# Side-chain requirements of a minibinder for a bacterial aldolase

A phenylalanine on a surface helix marks this site on bacterial 4-hydroxy-4-methyl-2-oxoglutarate aldolase, its ring set among nonpolar, polar and charged neighbours. Every statement about binding here derives from a prediction, and the structures too are computed rather than measured.

Target sequence: MTRYIADYCDTYPDKVSVLGPGFTSYGGAVRCQGEIVTIQLDRNNSDLITLLRDENGRGKVVVVDARQAYFAIVGENLMKFAQASGYAGIIVNGYIRDTVQIADIPVALFALGICPRKYIPVTGGTRDIPLSFGGIEFRPGDYIYADADGVIVTKEAFETS

Starting minibinder, 63 residues: MSREEEVKIRLDELMKELDALEEEMDELEAHGLNSSGARAKYAEIEAEMDKLFKELMAIRAAQ

In silico complex, binder last:
């Protein structure tokens, strides 16, 4: 039986945190779920590239806090790395580009919007910390469900779809 | 080193080359200079990356 996040909200109202409005789905997959991996970026995406290239993404959703800087943090090549590494999806507190190409890559991507300019200066990011945005908290090891109606976080997976 | 690791390292190198070429093309074009050589190299790198991503996906699918 396919479950939607609206059904999880109805069934487990005390166990879900709902990501606030303003995040739009851009990925070639409209649904995803997985264990949360967090990264906070400081005006660059170099540590995000390393994560998506080098780590096994099976069963994982990456949550990226780009601090809403108006530069594209994710584009076509990072999405191709995410696909090749098996990541189910990426949630970005920030902006992305290459939306035409990304629509054909079967990985979920939620972001605040689009910016055609990629980030240029590079400083490091911070892995594996709690992130807070959209009115909720994303902790490493917690679980995400996402679909056309939005994104929810829970302490553990309920069921698979 | 596994082939999978070789492909990932090569893709990382090529992404850095694309970034450098984008900056070079932007600089040349901002000054009204010819960017056709940089554009040709950019296209070559994109074609190589497409092959490598397909190879990486094939390696993962065999696991």
């Amino acid at each position: 039986m396919t479950r939607y996040i609206a059904d999880y909200c109805d069934t487990y109202p005390d166990k879900v945190s709902v990501l606030g409005p303003g995040f739009t789905s851009y990925g070639g997959a409209v649904r995803c779920q997985g264990e949360i991996v967090t990264i906070q970026l400081d005006r660059n995406n170099s540590d995000l590239i390393t994560l998506l290239r080098d780590e096994n993404g099976r069963g994982k959703v990456v949550v990226v806090d780009a601090r809403q800087a108006y530069f594209a943090i994710v584009g076509e090549n990072l999405m191709k790395f995410a696909q090749a590494s098996g990541y189910a999806g990426i949630i970005v507190n920030g902006y992305i580009r290459d939306t035409v190409q990304i629509a054909d890559i079967p990985v979920a991507l939620f972001a605040l919007g689009i910016c055609p300019r990629k980030y240029i200066p590079v400083t490091g990011g911070t892995r594996d910390i709690p992130l807070s945005f959209g009115g909720i908290e994303f902790r490493p090891g917690d679980y995400i469900y996402a679909d056309a109606d939005g994104v929810i976080v829970t302490k553990e997976a309920f069921e698979t779809s | 080193m596994s082939r999978e690791e070789e492909v990932k390292i090569r893709l990382d190198e090529l992404m850095k080359e694309l970034d450098a070429l984008e900056e070079e093309m932007d600089e040349l074009e901002a000054h009204g200079l010819n960017s056709s050589g940089a554009r040709a190299k950019y296209a070559e790198i994109e074609a190589e990356m497409d092959k490598l991503f397909k190879e990486l996906m094939a390696i993962r699918a065999a696991q």

The binder's first helix brings Lys8 and Asp12 to target Arg53, Leu11 and Met15 to target Phe81, and Asp19 and Glu22 to basic residues in the target's loops. Its second helix lays Phe53, Leu56, Met57 and Arg60 along the target from Lys80 to Ala84. Each variant is made from, and compared with, the best design so far, called the incumbent.

1. With isoleucine in place of Leu11, tryptophan in place of Met15 and leucine in place of Met49, the variant scores below the starting design. Originally Leu11 rests on target Phe81, Met15 lies against Ile49, Asn77 and Phe81, and Met49 grazes Asn77. The variant has no reliably modelled pose. Crowding by tryptophan is plausible, but the substitutions cannot be judged separately.

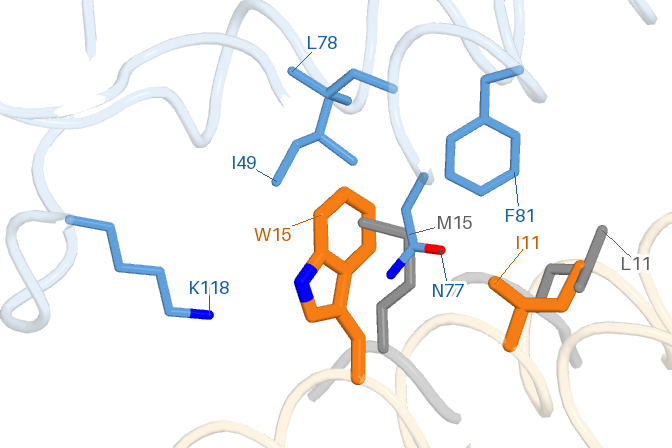
Tryptophan in place of Met15 and isoleucine in place of Leu11 near target Ile49, Asn77 and Phe81, with old side chains gray, new ones orange and target residues blue. The close-ups each come from a single predicted structure, whose polar contacts are dashed; only those that persist from model to model count as bonds in the text.

2. Tyrosine in place of Glu22 leaves computed binding about the same, and the incumbent stays. Salt bridges to target Arg97 and Lys118 give way to glancing contact with Arg97 and Pro116. These charge pairs may contribute little, as is common where water competes for them.

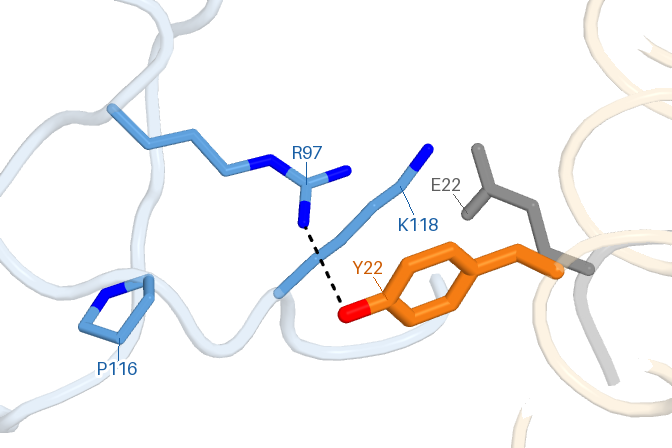
Tyrosine in place of Glu22, with target Arg97, Pro116 and Lys118.

3. Methionine in place of Asp12 gives far higher predicted affinity and is carried forward. The aspartate forms a salt bridge with target Arg53, whereas the methionine settles against Ile49 and Phe81. Covering this nonpolar surface with a flexible hydrophobic chain is apparently worth more than the charge pair.

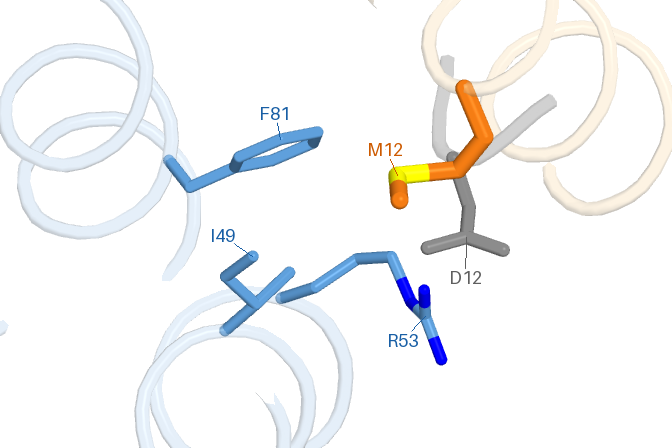
Methionine in place of Asp12, with target Ile49, Arg53 and Phe81.

4. Histidine in place of Met57 comes out far behind in the prediction. The methionine lies across target Gln83 and Ala84 from the second helix, and after the substitution the binder cannot be placed with confidence. A rigid, polar ring may be unable to follow this surface as methionine does.

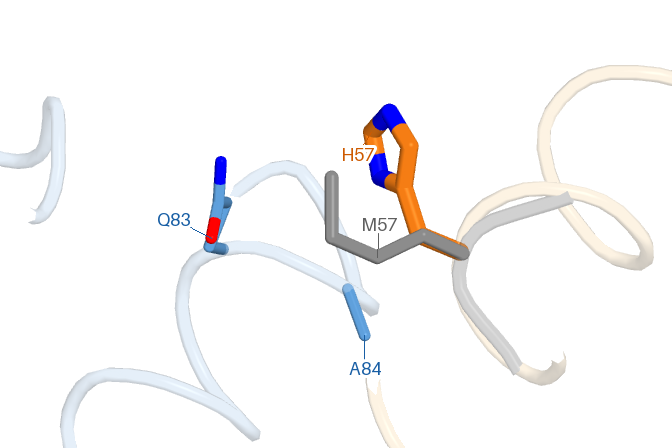
Histidine in place of Met57, beside target Gln83 and Ala84.

5. With lysine in place of Arg60, computed binding goes up, and the variant becomes the incumbent. Both side chains donate a hydrogen bond to the backbone of target Arg53. Arginine also bonds to Ser85, while lysine rests against Ala84 and Ser85, suggesting that the slimmer chain fits better here.

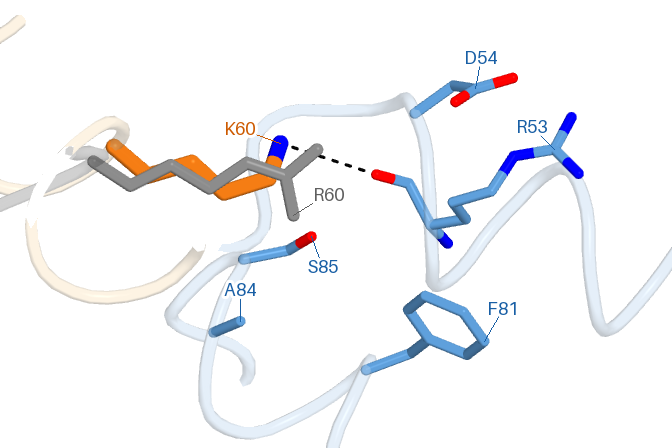
Lysine in place of Arg60, with target Arg53, Ala84 and Ser85.

6. A variant with aspartate in place of Met12, valine in place of Ile45 and lysine in place of Met57 scores far below the incumbent. Position 12 gives up target Ile49 and Phe81 for its former salt bridge with Arg53. Lys57 still reaches target Gln83 and Ala84, and position 45 has no lasting contact either way. Undoing the substitution of variant 3 probably explains much of the loss, though the others may contribute.

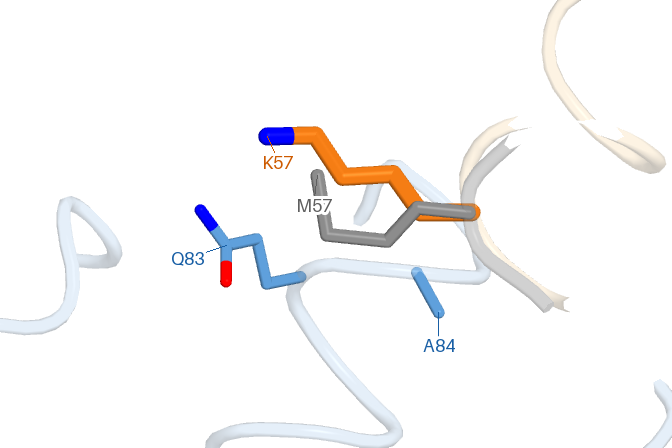
Lysine in place of Met57, beside target Gln83 and Ala84.

7. Glycine in place of Phe53 sends computed binding sharply down. The binder's ring spans target Asn77, Lys80 and Phe81, and without it no dependable pose emerges. Glycine probably leaves a gap in the interface, and its flexibility may also weaken the second helix.

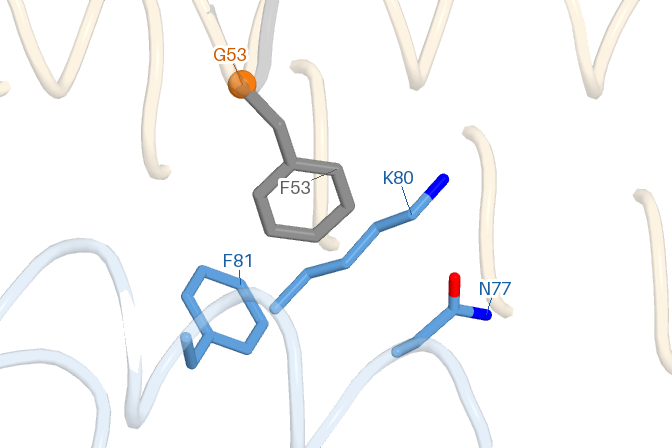
Glycine in place of Phe53, laid onto the earlier design's pose, with target Asn77, Lys80 and Phe81.

8. With serine in place of Met15, predicted affinity is much lower. The methionine fits against target Asn77 and Phe81, whereas the variant's position on the target is uncertain. Serine is likely too short and polar for this role. Variant 1 hints, without isolating the effect, that bulk alone is no substitute either.

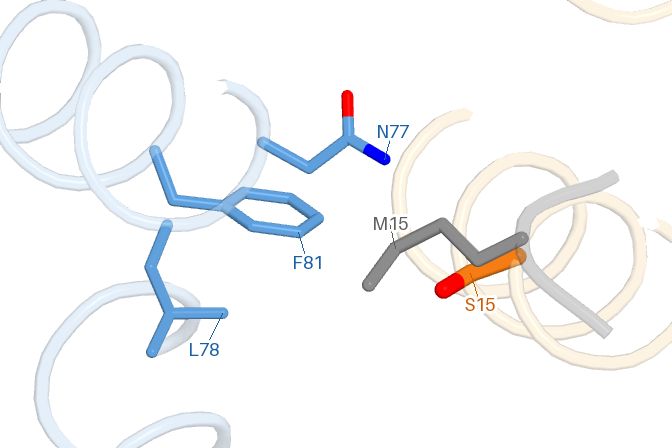
Serine in place of Met15, with target Asn77, Leu78 and Phe81.

9. Alanine in place of Lys8 scores far below the incumbent. The lysine runs alongside target Arg53 and forms a salt bridge with Asp54. Alanine keeps contact with Arg53 but cannot pair with the acid, which points to the missing charge and reach as the likely cost.

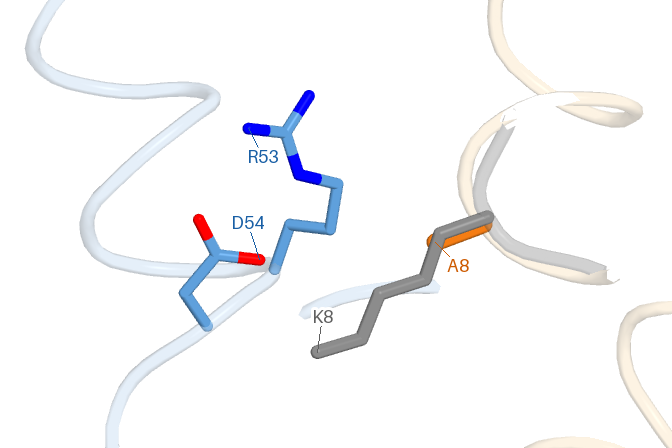
Alanine in place of Lys8, near target Arg53 and Asp54.

10. Threonine in place of Glu22 comes out about level in the prediction and is not kept. The incumbent's salt bridge to target Arg97 disappears, and threonine makes no persistent contact instead. As in variant 2, the bridge seems dispensable.

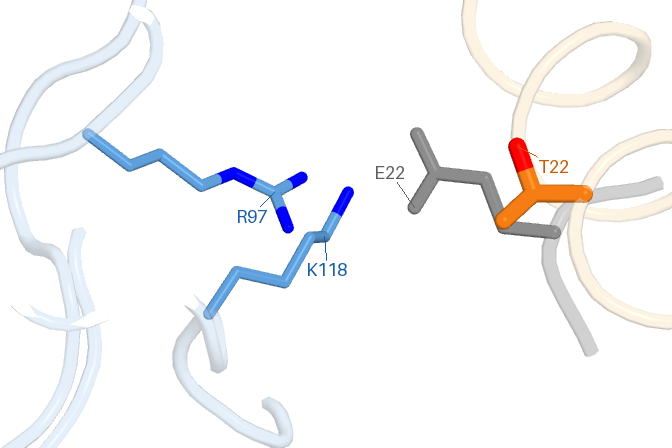
Threonine in place of Glu22, with target Arg97 and Lys118.

11. Isoleucine in place of Lys8, tyrosine in place of Leu21 and aspartate in place of Lys54 together lower predicted affinity. Ile8 still touches target Arg53, but the salt bridge to target Asp54 is gone. Binder positions 21 and 54 make no stable contact before or after. The lost bridge is a reasonable suspect given variant 9, although the effects are not separated.

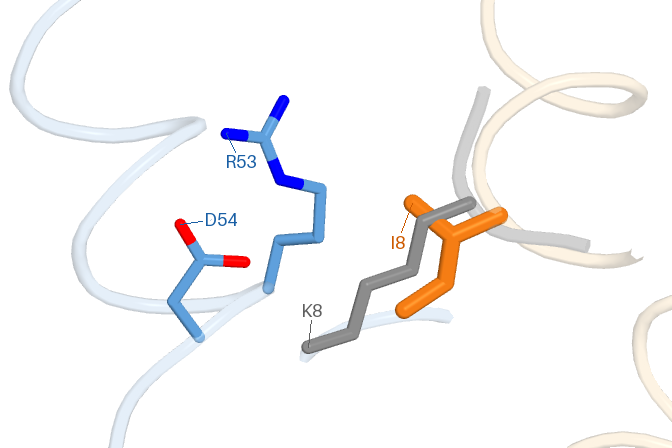
Isoleucine in place of Lys8, near target Arg53 and Asp54.

12. With aspartate in place of Glu22, computed binding is essentially unchanged, and glutamate stays. The shorter acid preserves the charge but no longer holds target Arg97. Aromatic, small polar and acidic replacements have thus all proved neutral here in the prediction.

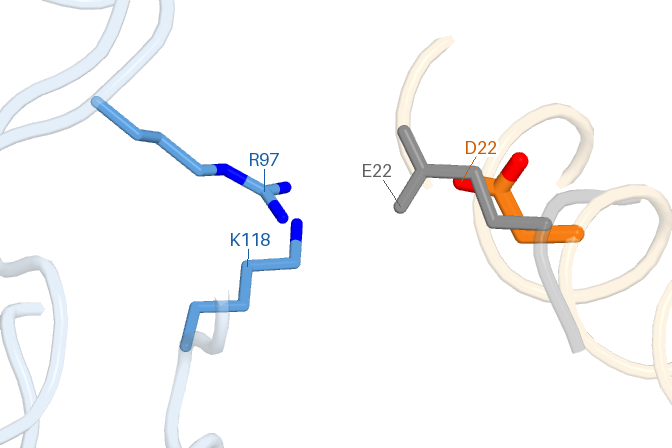
Aspartate in place of Glu22, with target Arg97 and Lys118.

13. Lysine in place of Leu11 puts the variant far behind in the prediction. Leucine supplies a nonpolar partner for target Phe81, and the lysine variant yields no trustworthy arrangement of the complex. The expense of removing water from a charged group beside the ring is a likely reason.

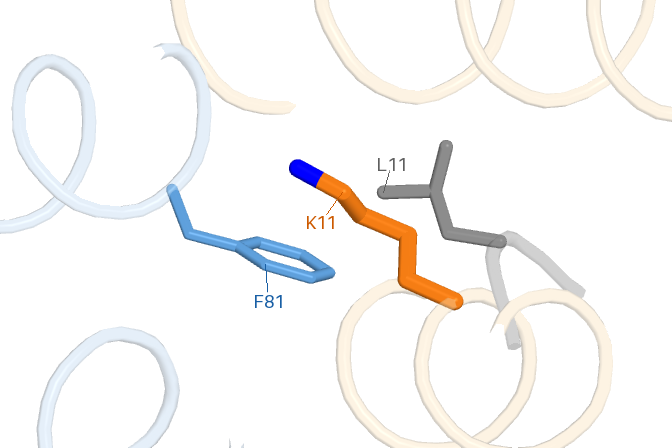
Lysine in place of Leu11, beside target Phe81.

14. Alanine in place of Met25 scores about the same as the incumbent, which is retained. Neither side chain engages the target steadily from this part of the first helix, so shortening it presumably removes nothing the interface uses.

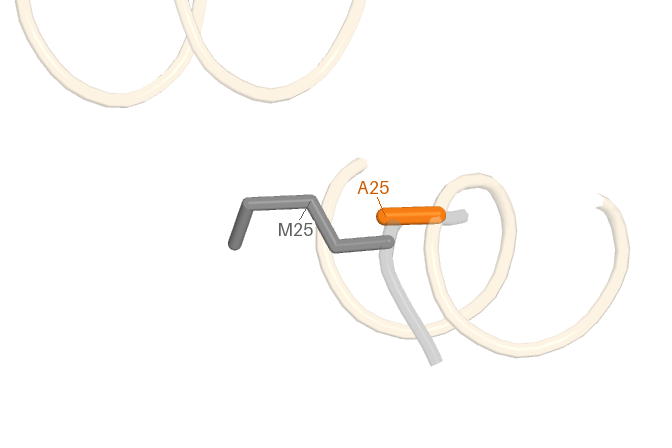
Alanine in place of Met25, with no target residue close enough to draw.

15. With aspartate in place of Met12, leucine in place of Met57 and arginine in place of Lys60, computed binding goes down steeply. Asp12 again trades target Ile49 and Phe81 for Arg53, Leu57 preserves the contacts with Gln83 and Ala84, and Arg60 retains only Ser85. Elsewhere, binder Lys8 exchanges its bridge to target Asp54 for a hydrogen bond to the Arg53 backbone, Leu56 leaves target Phe81, and Glu22 pairs with target Lys118. Reversing two earlier gains probably accounts for the drop, leaving leucine's own effect unknown.

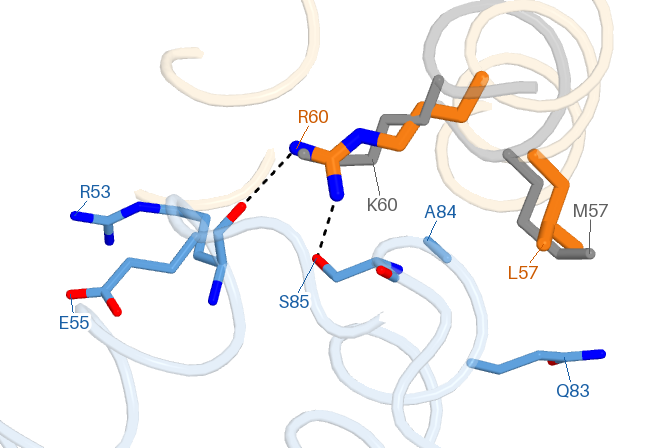
Arginine in place of Lys60 and leucine in place of Met57, with target Arg53, Gln83, Ala84 and Ser85.

16. Tyrosine in place of Leu56 gives much lower predicted affinity. Both residues contact target Phe81 and Ala84, but in the variant binder Lys60 loses its hydrogen bond to the target's Arg53 backbone and its contact with Ser85, while binder Met12 now touches Arg53. The larger ring may therefore fit only by disturbing its neighbours.

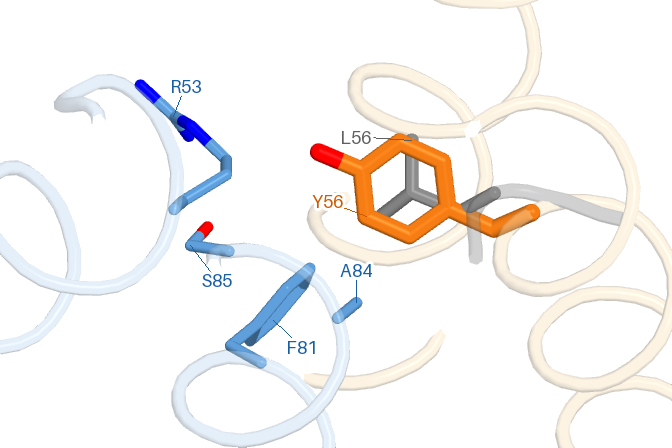
Tyrosine in place of Leu56, with target Arg53, Phe81, Ala84 and Ser85.

17. The variant with glutamine in place of Leu18, aspartate in place of Glu23 and lysine in place of Tyr42 comes out ahead in the prediction, and all three are kept. Leu18 only brushes target Asn77, whereas Gln18 forms a hydrogen bond with it. Positions 23 and 42 have no sustained target contact in either design. Binder Lys60 also gains a hydrogen bond to target Ser85, and binder Glu46 no longer sits near the like charge of target Glu76. Giving Asn77 a polar partner is a plausible benefit, but the gain belongs to the set.

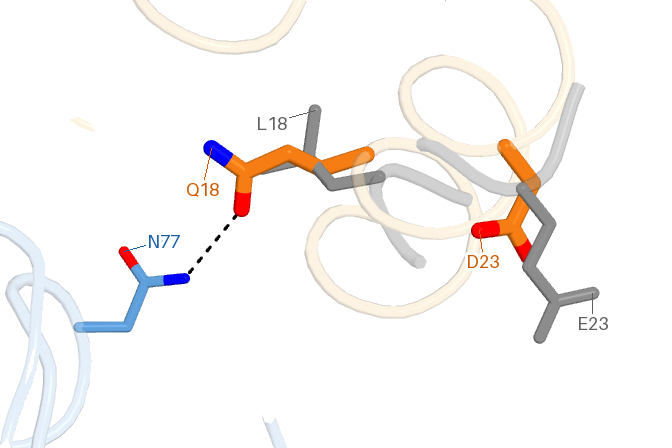
Glutamine in place of Leu18 and aspartate in place of Glu23, with target Asn77.

The best design overall is variant 17, which carries Met12, Gln18, Asp23, Lys42 and Lys60. Its predicted affinity is far higher than that of the starting design, and its interface is modelled with confidence.

Final sequence: MSREEEVKIRLMELMKEQDALEDEMDELEAHGLNSSGARAKKAEIEAEMDKLFKELMAIKAAQ

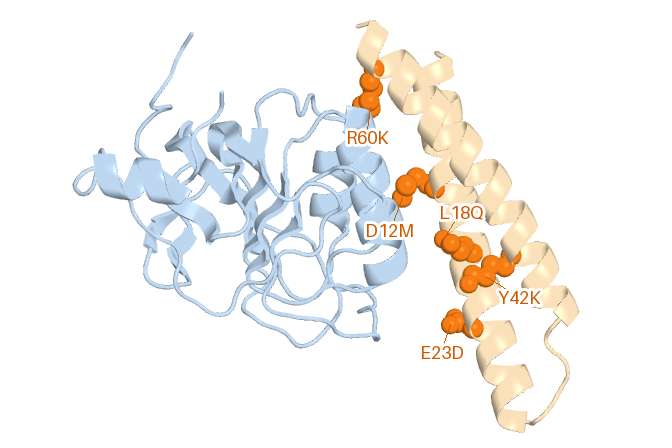
The final complex, with the target pale blue, the binder pale orange and side chains that differ from the start as orange spheres.

The predictions favor a binder that surrounds target Phe81 with nonpolar side chains: leucine at 11 and 56, methionine at 12 and 15, and phenylalanine at 53. Met12 extends this cover to target Ile49, and a flexible Met57 continues it over target Gln83 and Ala84. At the rim, they favor lysine at 8 to pair with target Asp54, and lysine over arginine at 60 to reach the target's Arg53 backbone and Ser85. Glutamine at 18, facing target Asn77, is supported only in combination. Binder Asp19 and Asp50 pair with target Lys118 and Lys80, respectively, but their worth is untested.

Positions 22 and 25 tolerate the substitutions tried without any computed gain. The predictions argue against lysine at 11 or aspartate at 12 beside the nonpolar patch, very small residues at 15 or 53, tyrosine at 56, histidine at 57, and removal of the positive charge at 8.